Editing an antibody Fv against a ferredoxin-type protein

The target is a 4Fe-4S ferredoxin-type domain-containing protein from Aerococcaceae, and the sequence used may be just one domain of it.

Target sequence: MTQLHVIPEKCIACGKCFLNFPEVFDCNDEGIAFVKKESSPQQQAASERAIHDCPTKAIKWLPSKN

Starting Fv: VH: QVQLQESGPGLVKPSETLSLTCTVSGGSINKRFQFWGWIRQPPGKGLEWIGSIYHNGFPLYNPSLKSRVTISVDTSKNQFSLKMNSMTAADTAVYYCAREGNKYDRSKKKYVFSYADYWGQGTLVTVSS VL: QSALTQPPSVSGAPGQRVAISCTGSSANIGGYYSVHWYQQLPRTAPKLLIYGNDVRSSGVPDRFSGSQSGTSASLVITGLQPEDEADYFCQSEEDGFIYVVFGTGTKVTVL

A model of the two together, with the target as the first chain:
């Protein structure tokens, strides 16, 4: 299965994803974005928009290690 | 209020490098979620975005110019800079620096980052022998 | 780089209504990307007029209004004044890392 993931090394802490899609993303104290644990199916469109708009393409669907 | 001022030479020889600096006053360049941009306008023509920079130093470039443009930031001086290599007569333009706003857009129900809410006065750069 | 298409010029008499179109594509203007508008008076820097399709910047009179539908946007000036004679540019974002794309510009002439 795949999960939405922010690649921290590519994140520039610009805030576009978690300011516009706070239901999917949050950030740590350094402003590096991460995906909230409790995503819902209704938020898939928001996730795709965030992937599209990320200036560094840090947001991807990646295989879960589970 | 935030003010921006471009500085640098007004005349550049063909093939040489343009170097411009934007000095920001009345506010900090090191503000989260804020981009800083360079835009140019050839005389009598339209506006062309050159690039923007985020406060952590990561730049975004116009793909058509990316190979010869470098934008950088110096937070200790509250400045950001533009270098453009291999200048030609086609690069003769007024060069503006700008602050890109971030505000909640009620019609789109999201934040918008891409609009230039403050502009410098512009500096004419002429490329001539 | 792509540009958003605007009419080169529009004109109107004082008190009239003029409209400036801004036409793009699915790669720029649309449901996700907002359109912004700038006024450029002769020999001055551009000034933000409208952002987010329809929100007036501080100090902008309510005779200026913006709208967006499909892949196009419009700036309307009602009650046209002599001081409105200027160049007007729209702006959006574009897919493919073009964070800022400007329109071709429209000269408004007050007759």
């Amino acid at each position: 299965m795949t999960q939405l993931h922010v690649i921290p090394e590519k994140c520039i802490a610009c805030g576009k994803c978690f300011l516009n899609f706070p239901e999917v993303f949050d950030c740590n104290d350094e402003g590096i974005a991460f995906v909230k644990k409790e995503s819902s199916p209704q938020q898939q469109a928001a996730s795709e928009r965030a992937i599209h708009d990320c200036p560094t393409k840090a947001i991807k669907w990646l295989p879960s290690k589970n | 209020q935030v003010q921006l001022q471009e500085s640098g030479p007004g005349l550049v020889k063909p093939s040489e490098t343009l170097s411009l600096t934007c000095t920001v006053s009345g506010g900090s360049i090191n503000k989260r979620f804020q981009f800083w941009g360079w835009i140019r306008q050839p005389p009598g023509k339209g506006l062309e975005w050159i690039g923007s920079i985020y406060h952590n130093g990561f730049p975004l470039y116009n793909p058509s110019l990316k190979s010869r443009v470098t934008i950088s930031v110096d937070t200790s001086k509250n400045q950001f800079s533009l270098k453009m290599n291999s200048m030609t007569a086609a690069d003769t333009a007024v060069y503006y620096c700008a602050r890109e706003g971030n505000k909640y857009d009620r019609s789109k129900k999201k934040y918008v980052f891409s609009y230039a809410d403050y502009w410098g006065q512009g500096t004419l750069v002429t490329v001539s022998s | 780089q792509s540009a958003l298409t605007q009419p080169p010029s529009v004109s109107g008499a004082p008190g009239q209504r003029v409209a400036i179109s801004c036409t793009g594509s699915s790669a720029n203007i649309g449901g996700y990307y907002s359109v912004h508008w700038y006024q450029q008076l002769p020999r001055t820097a551009p000034k933000l007029l409208i952002y987010g399709n329809d929100v007036r910047s501080s100090g902008v009179p309510d005779r200026f209004s913006g709208s967006q539908s499909g892949t196009s946007a419009s700036l309307v000036i009602t009650g046209l004044q002599p001081e409105d004679e200027a160049d007007y540019f729209c702006q959006s974002e574009e897919d493919g890392f073009i964070y800022v794309v400007f329109g071709t510009g429209t000269k408004v002439t007050v007759l």

The site takes in the loop stretches Cys11 to Gly15, Asp29 to Glu30 and Pro55 to Lys57, the strand residues Cys27, Gly31 and Ile32, and helical residues including Pro8, Lys16, Phe18 to Asn20, Arg49, His52 and Asp53.

Binder residues carry H: for the heavy chain or L: for the light chain, and target residues have no prefix. Numbering runs sequentially along each chain and follows no antibody scheme. All structures and binding effects here are computed, not measured. Each candidate is made from, and compared with, the best design so far, called the parent. The first parent is the starting Fv, which cannot be placed on the target with confidence.

Candidate 1. H:Phe33Leu/L:Phe97Arg scores below the parent. The edits replace two aromatic rings, one in CDR-H1 with a smaller aliphatic group and one in CDR-L3 with a positive charge. Neither design has a reliable pose, so contacts cannot explain the drop.

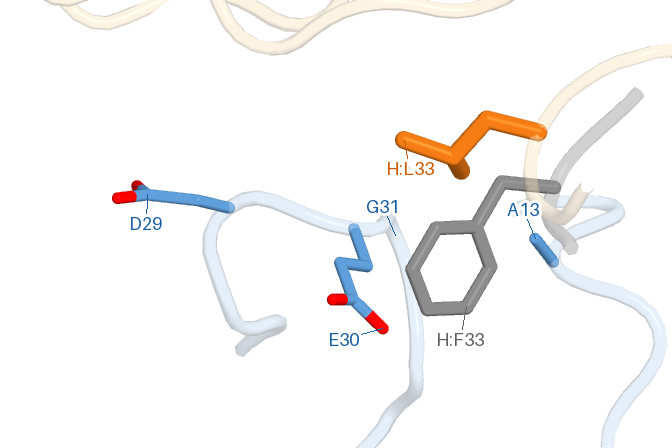
H:Phe33Leu near Ala13 and Asp29 to Gly31, with the parent laid onto the new pose, the old side chain gray, the new one orange and target residues blue. In every panel, a dashed line is a polar contact in that particular model; the text goes by what most predictions agree on, which may be fewer bonds.

Candidate 2. H:Phe113Tyr/L:Gly31Trp is a poorer predicted binder. It adds a hydroxyl in CDR-H3 and puts a bulky indole at a flexible position in CDR-L1. The placement of the Fv remains uncertain, which leaves the cause open, and neither edit is kept.

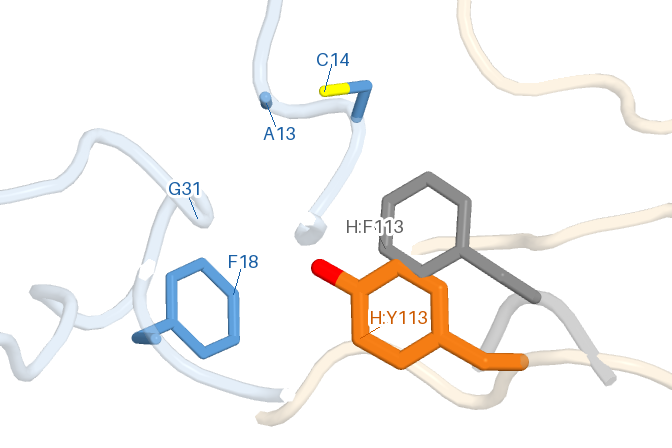
H:Phe113Tyr with Ala13, Cys14, Phe18 and Gly31, the parent overlaid on the new pose.

Candidate 3. H:Phe33Ser/H:Phe113Trp/L:Gly31His is predicted to be neutral. Unlike the parent, it does settle into a pose. H:Ser33 hydrogen bonds to the Cys14 backbone, while H:Trp113 lies against Gly15, Lys16, Leu19 and Asn20 and hydrogen bonds to the last of these. L:His31 finds no lasting partner. Plausible contacts alone do not make a better design, and the parent stays.

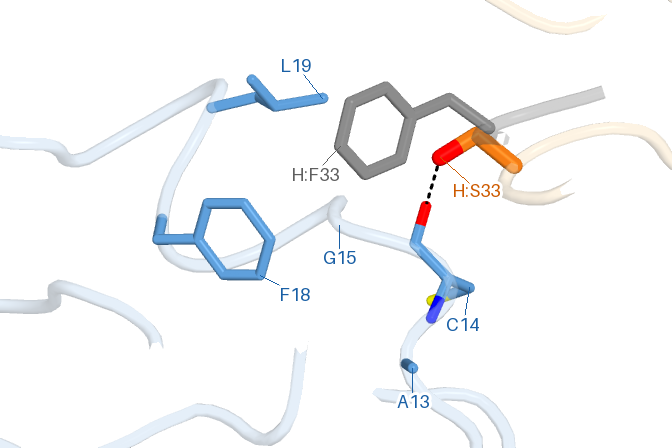
H:Phe33Ser beside Ala13, Cys14, Gly15, Phe18 and Leu19.

Candidate 4. H:Asn56Gly/H:Lys110Tyr/L:Tyr32Gly scores level with the parent and is not kept. Here too a pose emerges, with H:Tyr110 in CDR-H3 resting on Asn20 and hydrogen bonding to Asp53. L:Gly32 in CDR-L1 only grazes Arg49, and H:Gly56 in CDR-H2 does not engage the target.

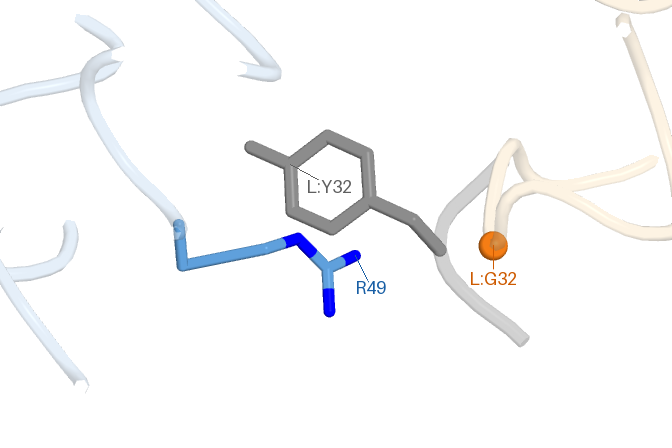
L:Tyr32Gly next to Arg49, the parent overlaid on the new pose.

Candidate 5. H:Arg32Leu/H:Phe58Arg/H:Asn102His is superior by the score and becomes the parent. Where the starting Fv has no defined interface, H:Arg58 in CDR-H2 now hydrogen bonds to the backbone of Pro8 and Cys11 and leans on Ile12. Arginine suits such a spot because its guanidinium can donate to several carbonyls while its stem covers nonpolar surface. H:Leu32 in CDR-H1 sits against Glu30, and H:His102 in CDR-H3 brushes Leu19. The arginine looks the likeliest contributor, but the three edits are not separated.

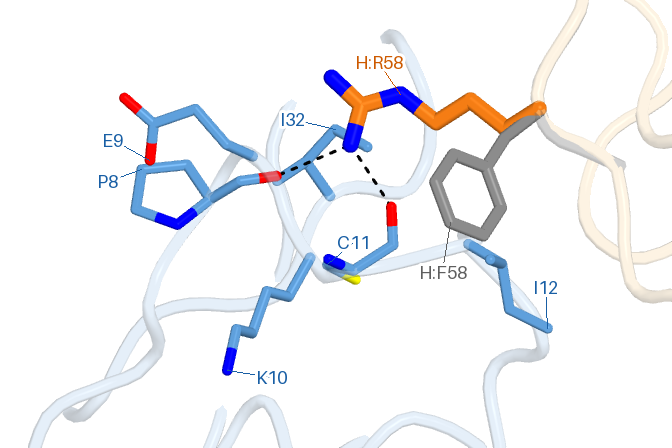
H:Phe58Arg with Pro8 to Ile12 and Ile32, the parent overlaid on the new pose.

Candidate 6. H:Phe35Leu/L:Tyr32Gly/L:Ile98Asn scores far above the parent, and all three edits are carried forward. In CDR-H1, H:Phe35 touches Ile12, Ala13 and Cys14, whereas the leucine keeps only Ile12. Removing the L:Tyr32 ring gives up most of that residue's contact with Arg49, and position L:98 in CDR-L3 is unengaged either way. The gains appear at other positions: H:Tyr54 reaches Ile12, H:Leu60 meets Pro55, and the L:Gly31 backbone hydrogen bonds to Arg49. One reasonable inference is that smaller side chains let the surrounding loops seat more closely.

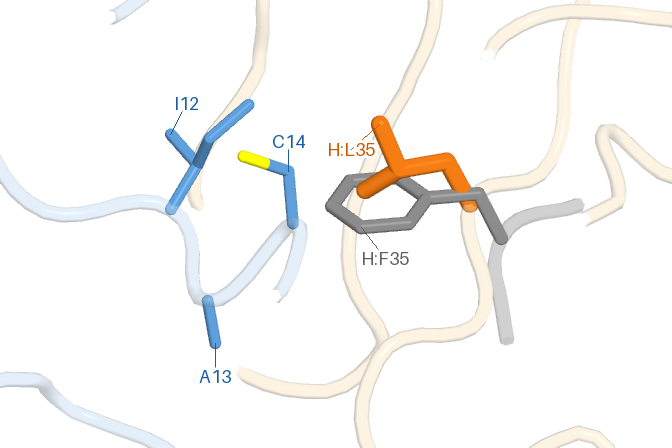
H:Phe35Leu beside Ile12, Ala13 and Cys14.

Candidate 7. H:Lys110Arg/L:Tyr33Phe is predicted to be beneficial and takes over as the parent. In CDR-L1, L:Tyr33 rests on His52 and hydrogen bonds to its backbone; the phenylalanine loses that bond but covers both His52 and Asp53. L:Asp95 trades a hydrogen bond to His52 for a salt bridge with Lys57, and H:Tyr111 gains contact with Asn20. H:Lys110 only skims Asn20, while the arginine lies near Arg49, a pairing of like charges that is hard to read as helpful. The benefit may therefore come from the rearranged packing and the salt bridge.

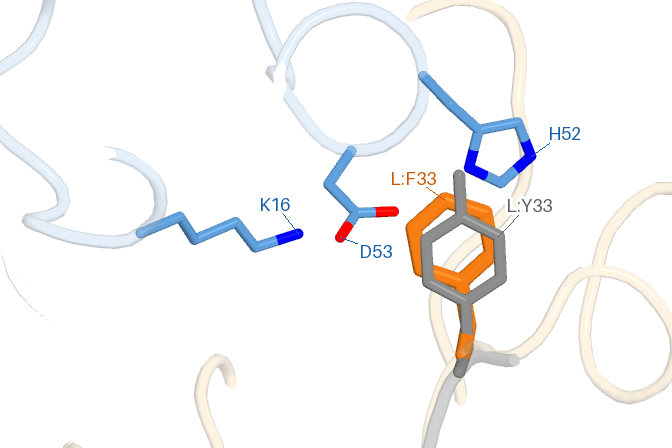
L:Tyr33Phe with Lys16, His52 and Asp53.

Candidate 8. H:Lys31Val/H:His55Tyr/H:Ser114Ala is predicted to be tolerated, without a gain that would displace the parent. None of the original residues, one in each heavy-chain CDR, has a persistent target contact. Afterwards only H:Tyr55 reaches the surface, lightly touching Asp29 and Glu30, so these positions seem peripheral.

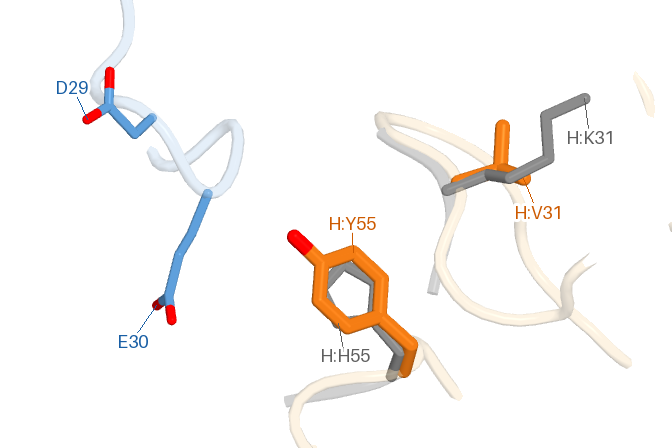
H:His55Tyr and H:Lys31Val, shown with Asp29 and Glu30.

Candidate 9. H:Glu100Asp/L:Tyr99Trp leaves the score about where it was, and the parent stands. In CDR-L3, L:Tyr99 lies against Pro55, and the larger indole extends to Cys14 and Lys16 as well. However, the salt bridge from L:Asp95 to Lys57 is lost, which might offset the added packing. Neither acid at H:100 in CDR-H3 engages the target.

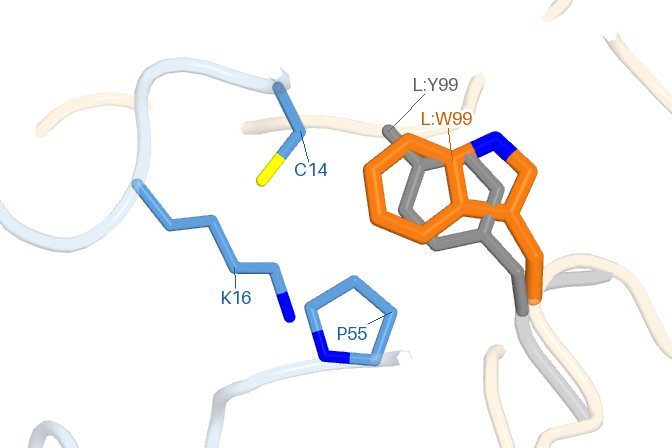
L:Tyr99Trp among Cys14, Lys16 and Pro55.

Candidate 10. For H:Ala116Leu/L:Tyr99Trp/L:Val100Ile the prediction is neutral, so nothing is kept. The tryptophan adds Lys16 to the existing Pro55 contact, while H:Tyr111 loses its packing against Asn20 and L:Asp95 its salt bridge. The larger side chains at H:116 in CDR-H3 and L:100 in CDR-L3 make no more contact with the target than the originals.

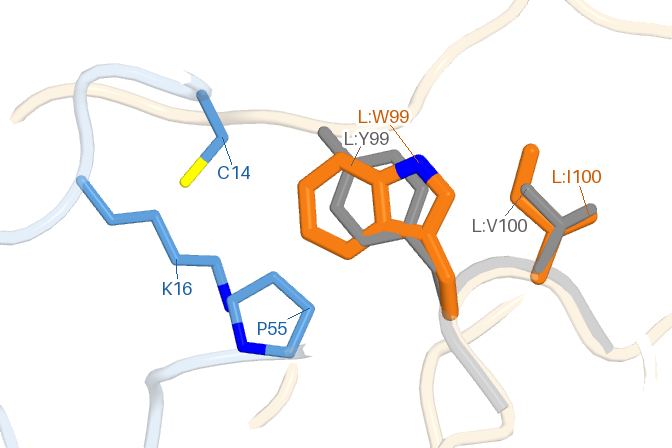
L:Tyr99Trp and L:Val100Ile, shown with Cys14, Lys16 and Pro55.

Candidate 11. H:Arg58Lys/H:Phe113Tyr/L:Gly32Trp is predicted to be severely damaging and is dropped. In the parent, H:Arg58 bonds to the Pro8 and Cys11 backbone and lies along Ile32, H:Phe113 covers Gly15, Lys16 and Leu19, and the L:Gly32 backbone hydrogen bonds to Arg49. After the edits there is no dependable pose at all. Lysine keeps the charge but lacks arginine's spread of donors, tyrosine brings a hydroxyl into a packed patch, and tryptophan needs far more room than glycine. Any of these could be responsible.

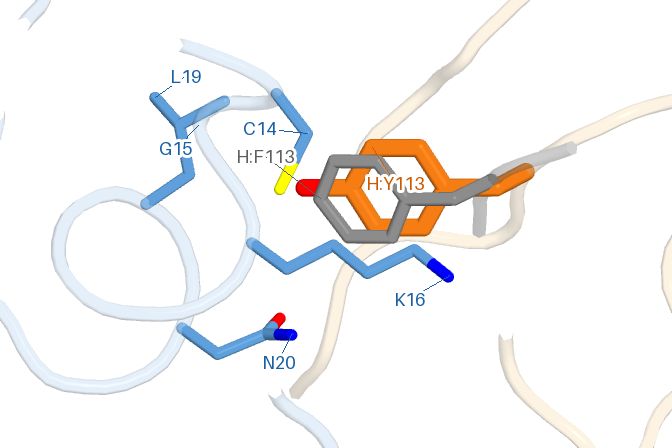
H:Phe113Tyr with Cys14 to Lys16, Leu19 and Asn20.

Candidate 12. H:Gln34Thr/H:Tyr115Ile/L:Tyr99Trp scores on a par with the parent, which is retained. The indole keeps Pro55 and adds Cys14, and H:His102 comes to rest on Leu19. H:Thr34 in CDR-H1 just reaches Ala13, where the glutamine has no stable contact, and H:115 in CDR-H3 stays out of the interface. The contacts do not explain why these additions bring no benefit.

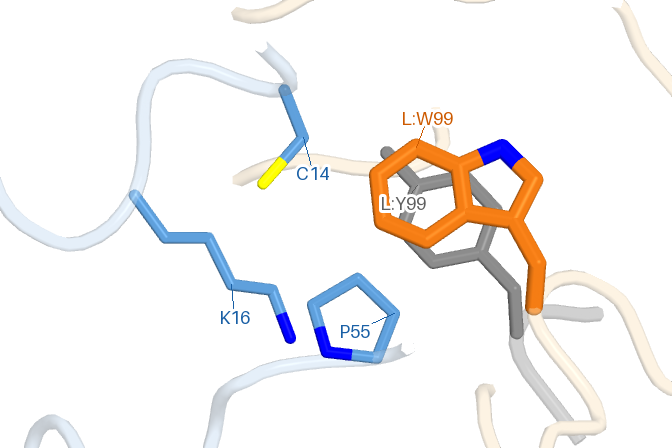
L:Tyr99Trp beside Cys14, Lys16 and Pro55.

Candidate 13. H:Phe33Trp/L:Phe33Ile is far inferior by the score and is discarded. The parent's H:Phe33 nestles among Cys14, Gly15, Phe18, Leu19, Cys27 and Gly31, and L:Phe33 spans His52 and Asp53. With both replaced, the Fv can no longer be placed reliably. A largely nonpolar pocket that fits a phenyl ring may be too tight for an indole, though the loss of the flat light-chain ring could also contribute.

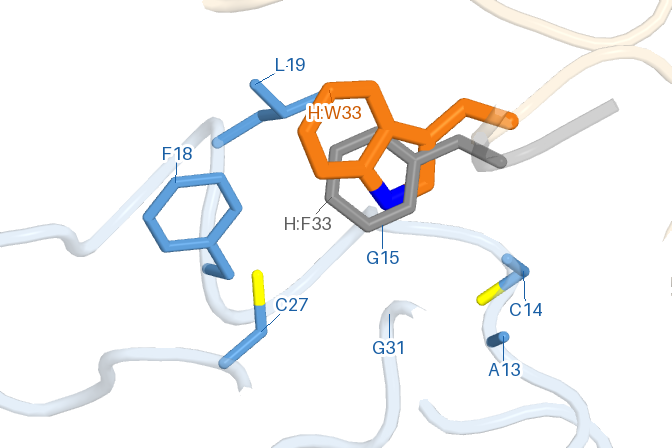
H:Phe33Trp with Ala13 to Gly15, Phe18, Leu19, Cys27 and Gly31.

Candidate 14. H:Glu100Asp/H:Arg106Ser/L:Tyr99Trp is neither a better nor a poorer predicted binder, and the parent is unchanged. The two CDR-H3 positions have no regular target partner before or after. L:Trp99 again adds Cys14 and Lys16 to Pro55, this time with no loss elsewhere. That weakens the offset explanation for candidate 9 and suggests the extra packing is simply worth little.

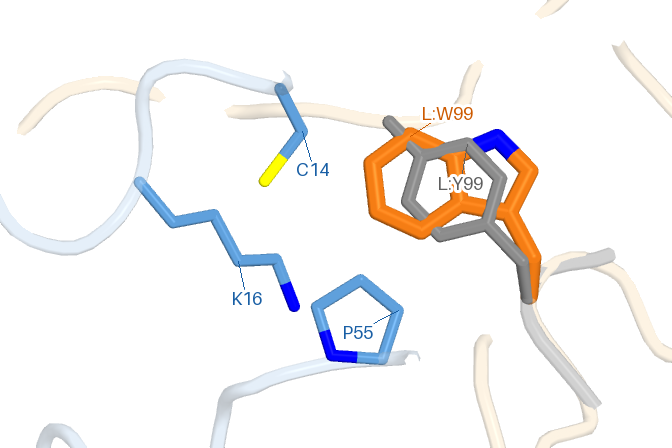
L:Tyr99Trp, shown with Cys14, Lys16 and Pro55.

Candidate 15. H:Arg106Ser/L:Ser34Asp/L:Tyr99Trp is predicted to be tolerated but is not carried forward. The tryptophan makes the same broader contact, while H:106 and the CDR-L1 position L:34 remain unengaged. H:Leu60 picks up Thr56, and H:Arg110 is no longer close to Arg49. Since relieving that pairing brings no evident gain, the repulsion may be minor.

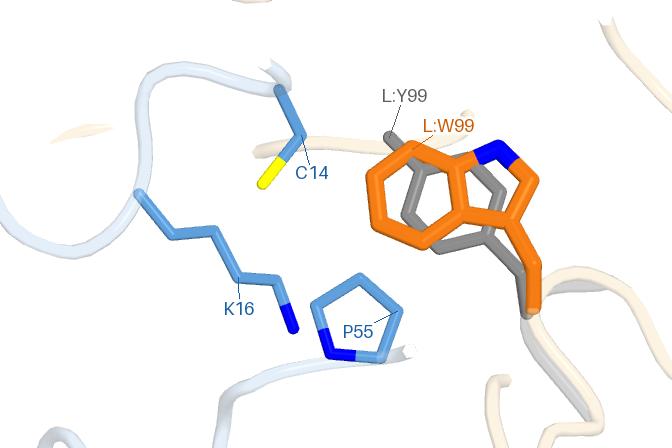
Cys14, Lys16 and Pro55 around the L:Tyr99Trp edit.

Candidate 16. H:Arg58Val/L:Gly96Tyr/L:Tyr99Val scores far below the parent and is set aside. H:Val58 touches Ile12, but its side chain cannot replace the arginine's hydrogen bonds to Pro8 and Cys11. In CDR-L3, L:Val99 loses Pro55, and L:Tyr96 lacks even the glycine's faint contact with Lys57. Although L:Asn98 picks up Pro55, H:Phe33 loses Cys27, H:Leu35 loses Ile12, and H:Tyr54 loses its bond to the Glu30 backbone. This spread of losses suggests that H:Arg58 helps hold its neighbours in place, though the light-chain edits may share the blame.

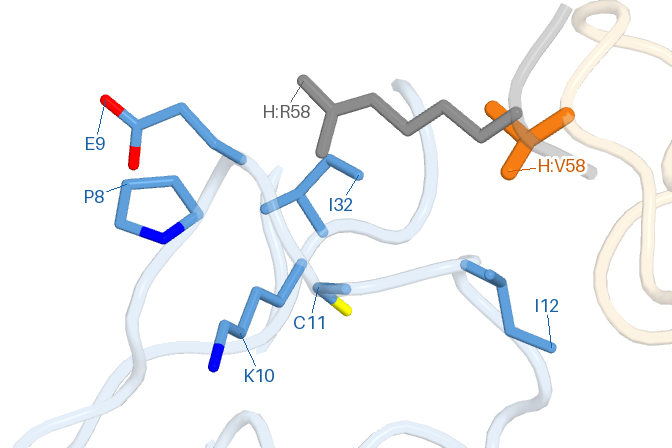
H:Arg58Val with Pro8 to Ile12 and Ile32.

Candidate 17. H:Tyr54Ile/H:Arg110Tyr/L:Phe33Ile is predicted to be deleterious, so the parent stays. In CDR-H2, H:Ile54 keeps the tyrosine's contact with Ala13 but not its hydrogen bond to the Glu30 backbone. L:Ile33 holds His52 and lets go of Asp53. H:Tyr110 swaps the proximity to Arg49 for contact with Asn20, which apparently does not compensate. Also lost are the contacts of H:Leu35 with Ile12 and L:Phe97 with Thr56, and the bond from L:Gly32 to Arg49.

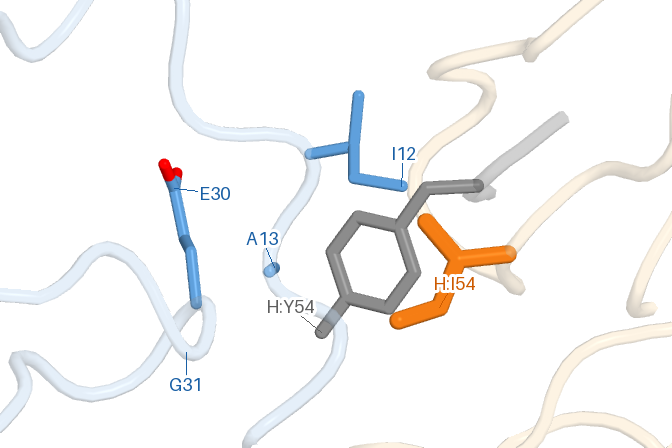
H:Tyr54Ile beside Ile12, Ala13, Glu30 and Gly31.

Candidate 18. H:Arg58Gly/H:Arg106Ser/L:Phe33Tyr is a much poorer predicted binder. H:Gly58 gives up the bonds to Pro8 and Cys11 and the contact with Ile32, and scarcely reaches Ile12. L:Tyr33 regains its bond to the His52 backbone but leaves Asp53. H:Leu35 parts from Ile12, H:Tyr111 stops packing against Asn20, and the L:Asp95 salt bridge breaks. H:Arg106Ser appears in two neutral candidates, so the other two edits are the likelier causes.

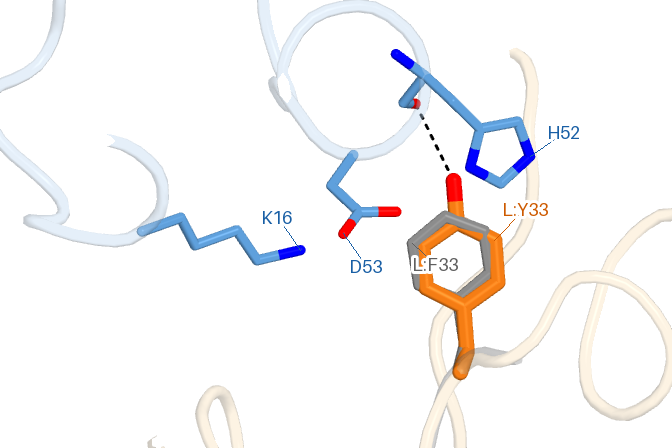
L:Phe33Tyr with Lys16, His52 and Asp53.

The best design overall is candidate 7, which carries H:Arg32Leu/H:Phe35Leu/H:Phe58Arg/H:Asn102His/H:Lys110Arg and L:Tyr32Gly/L:Tyr33Phe/L:Ile98Asn. It scores far above the starting Fv, and its interface is predicted with moderate confidence.

Final Fv: VH: QVQLQESGPGLVKPSETLSLTCTVSGGSINKLFQLWGWIRQPPGKGLEWIGSIYHNGRPLYNPSLKSRVTISVDTSKNQFSLKMNSMTAADTAVYYCAREGHKYDRSKKRYVFSYADYWGQGTLVTVSS VL: QSALTQPPSVSGAPGQRVAISCTGSSANIGGGFSVHWYQQLPRTAPKLLIYGNDVRSSGVPDRFSGSQSGTSASLVITGLQPEDEADYFCQSEEDGFNYVVFGTGTKVTVL

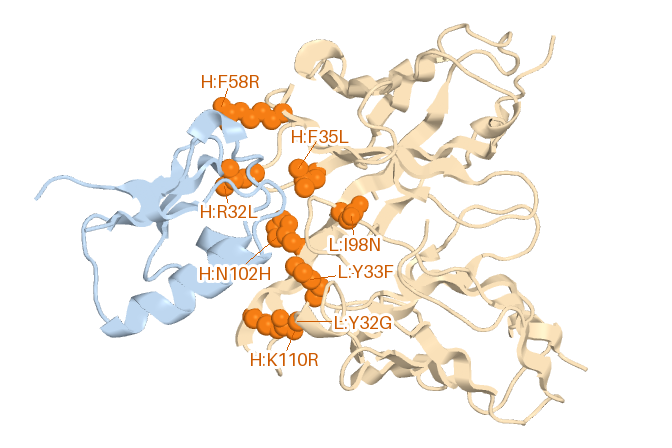
The whole final complex, with the target pale blue, the binder pale orange and the side chains that differ from the start as orange spheres.

So what does this target want? The predictions favor a nonpolar centre of well-fitted side chains: phenylalanine at H:33 in the pocket around Cys14 and Phe18, phenylalanine at H:113 over Gly15, Lys16 and Leu19, and leucines at H:35 and H:60 against Ile12. Beside it they favor hydrogen bonds to the target's backbone, from H:Tyr54 and especially H:Arg58. Every candidate that replaces this arginine scores far lower, although always in company with other edits.

On the light chain, the predictions favor glycines at L:31 and L:32 offering their backbone to Arg49, phenylalanine at L:33 across His52 and Asp53, and aromatic rings at L:97 and L:99 along Pro55 to Lys57. L:Glu93 and L:Asp95 pair with Lys16 and Lys57 in the model, though neither is edited. The changes to avoid, with the caveat that all come in combinations, are removing the donors at H:54 and H:58, enlarging H:33 or L:32, adding a hydroxyl at H:113 or L:33, and trading the rings at L:33 or L:99 for branched aliphatics. Tryptophan at L:99 and most edits outside the contact surface are predicted to be tolerated but to add nothing.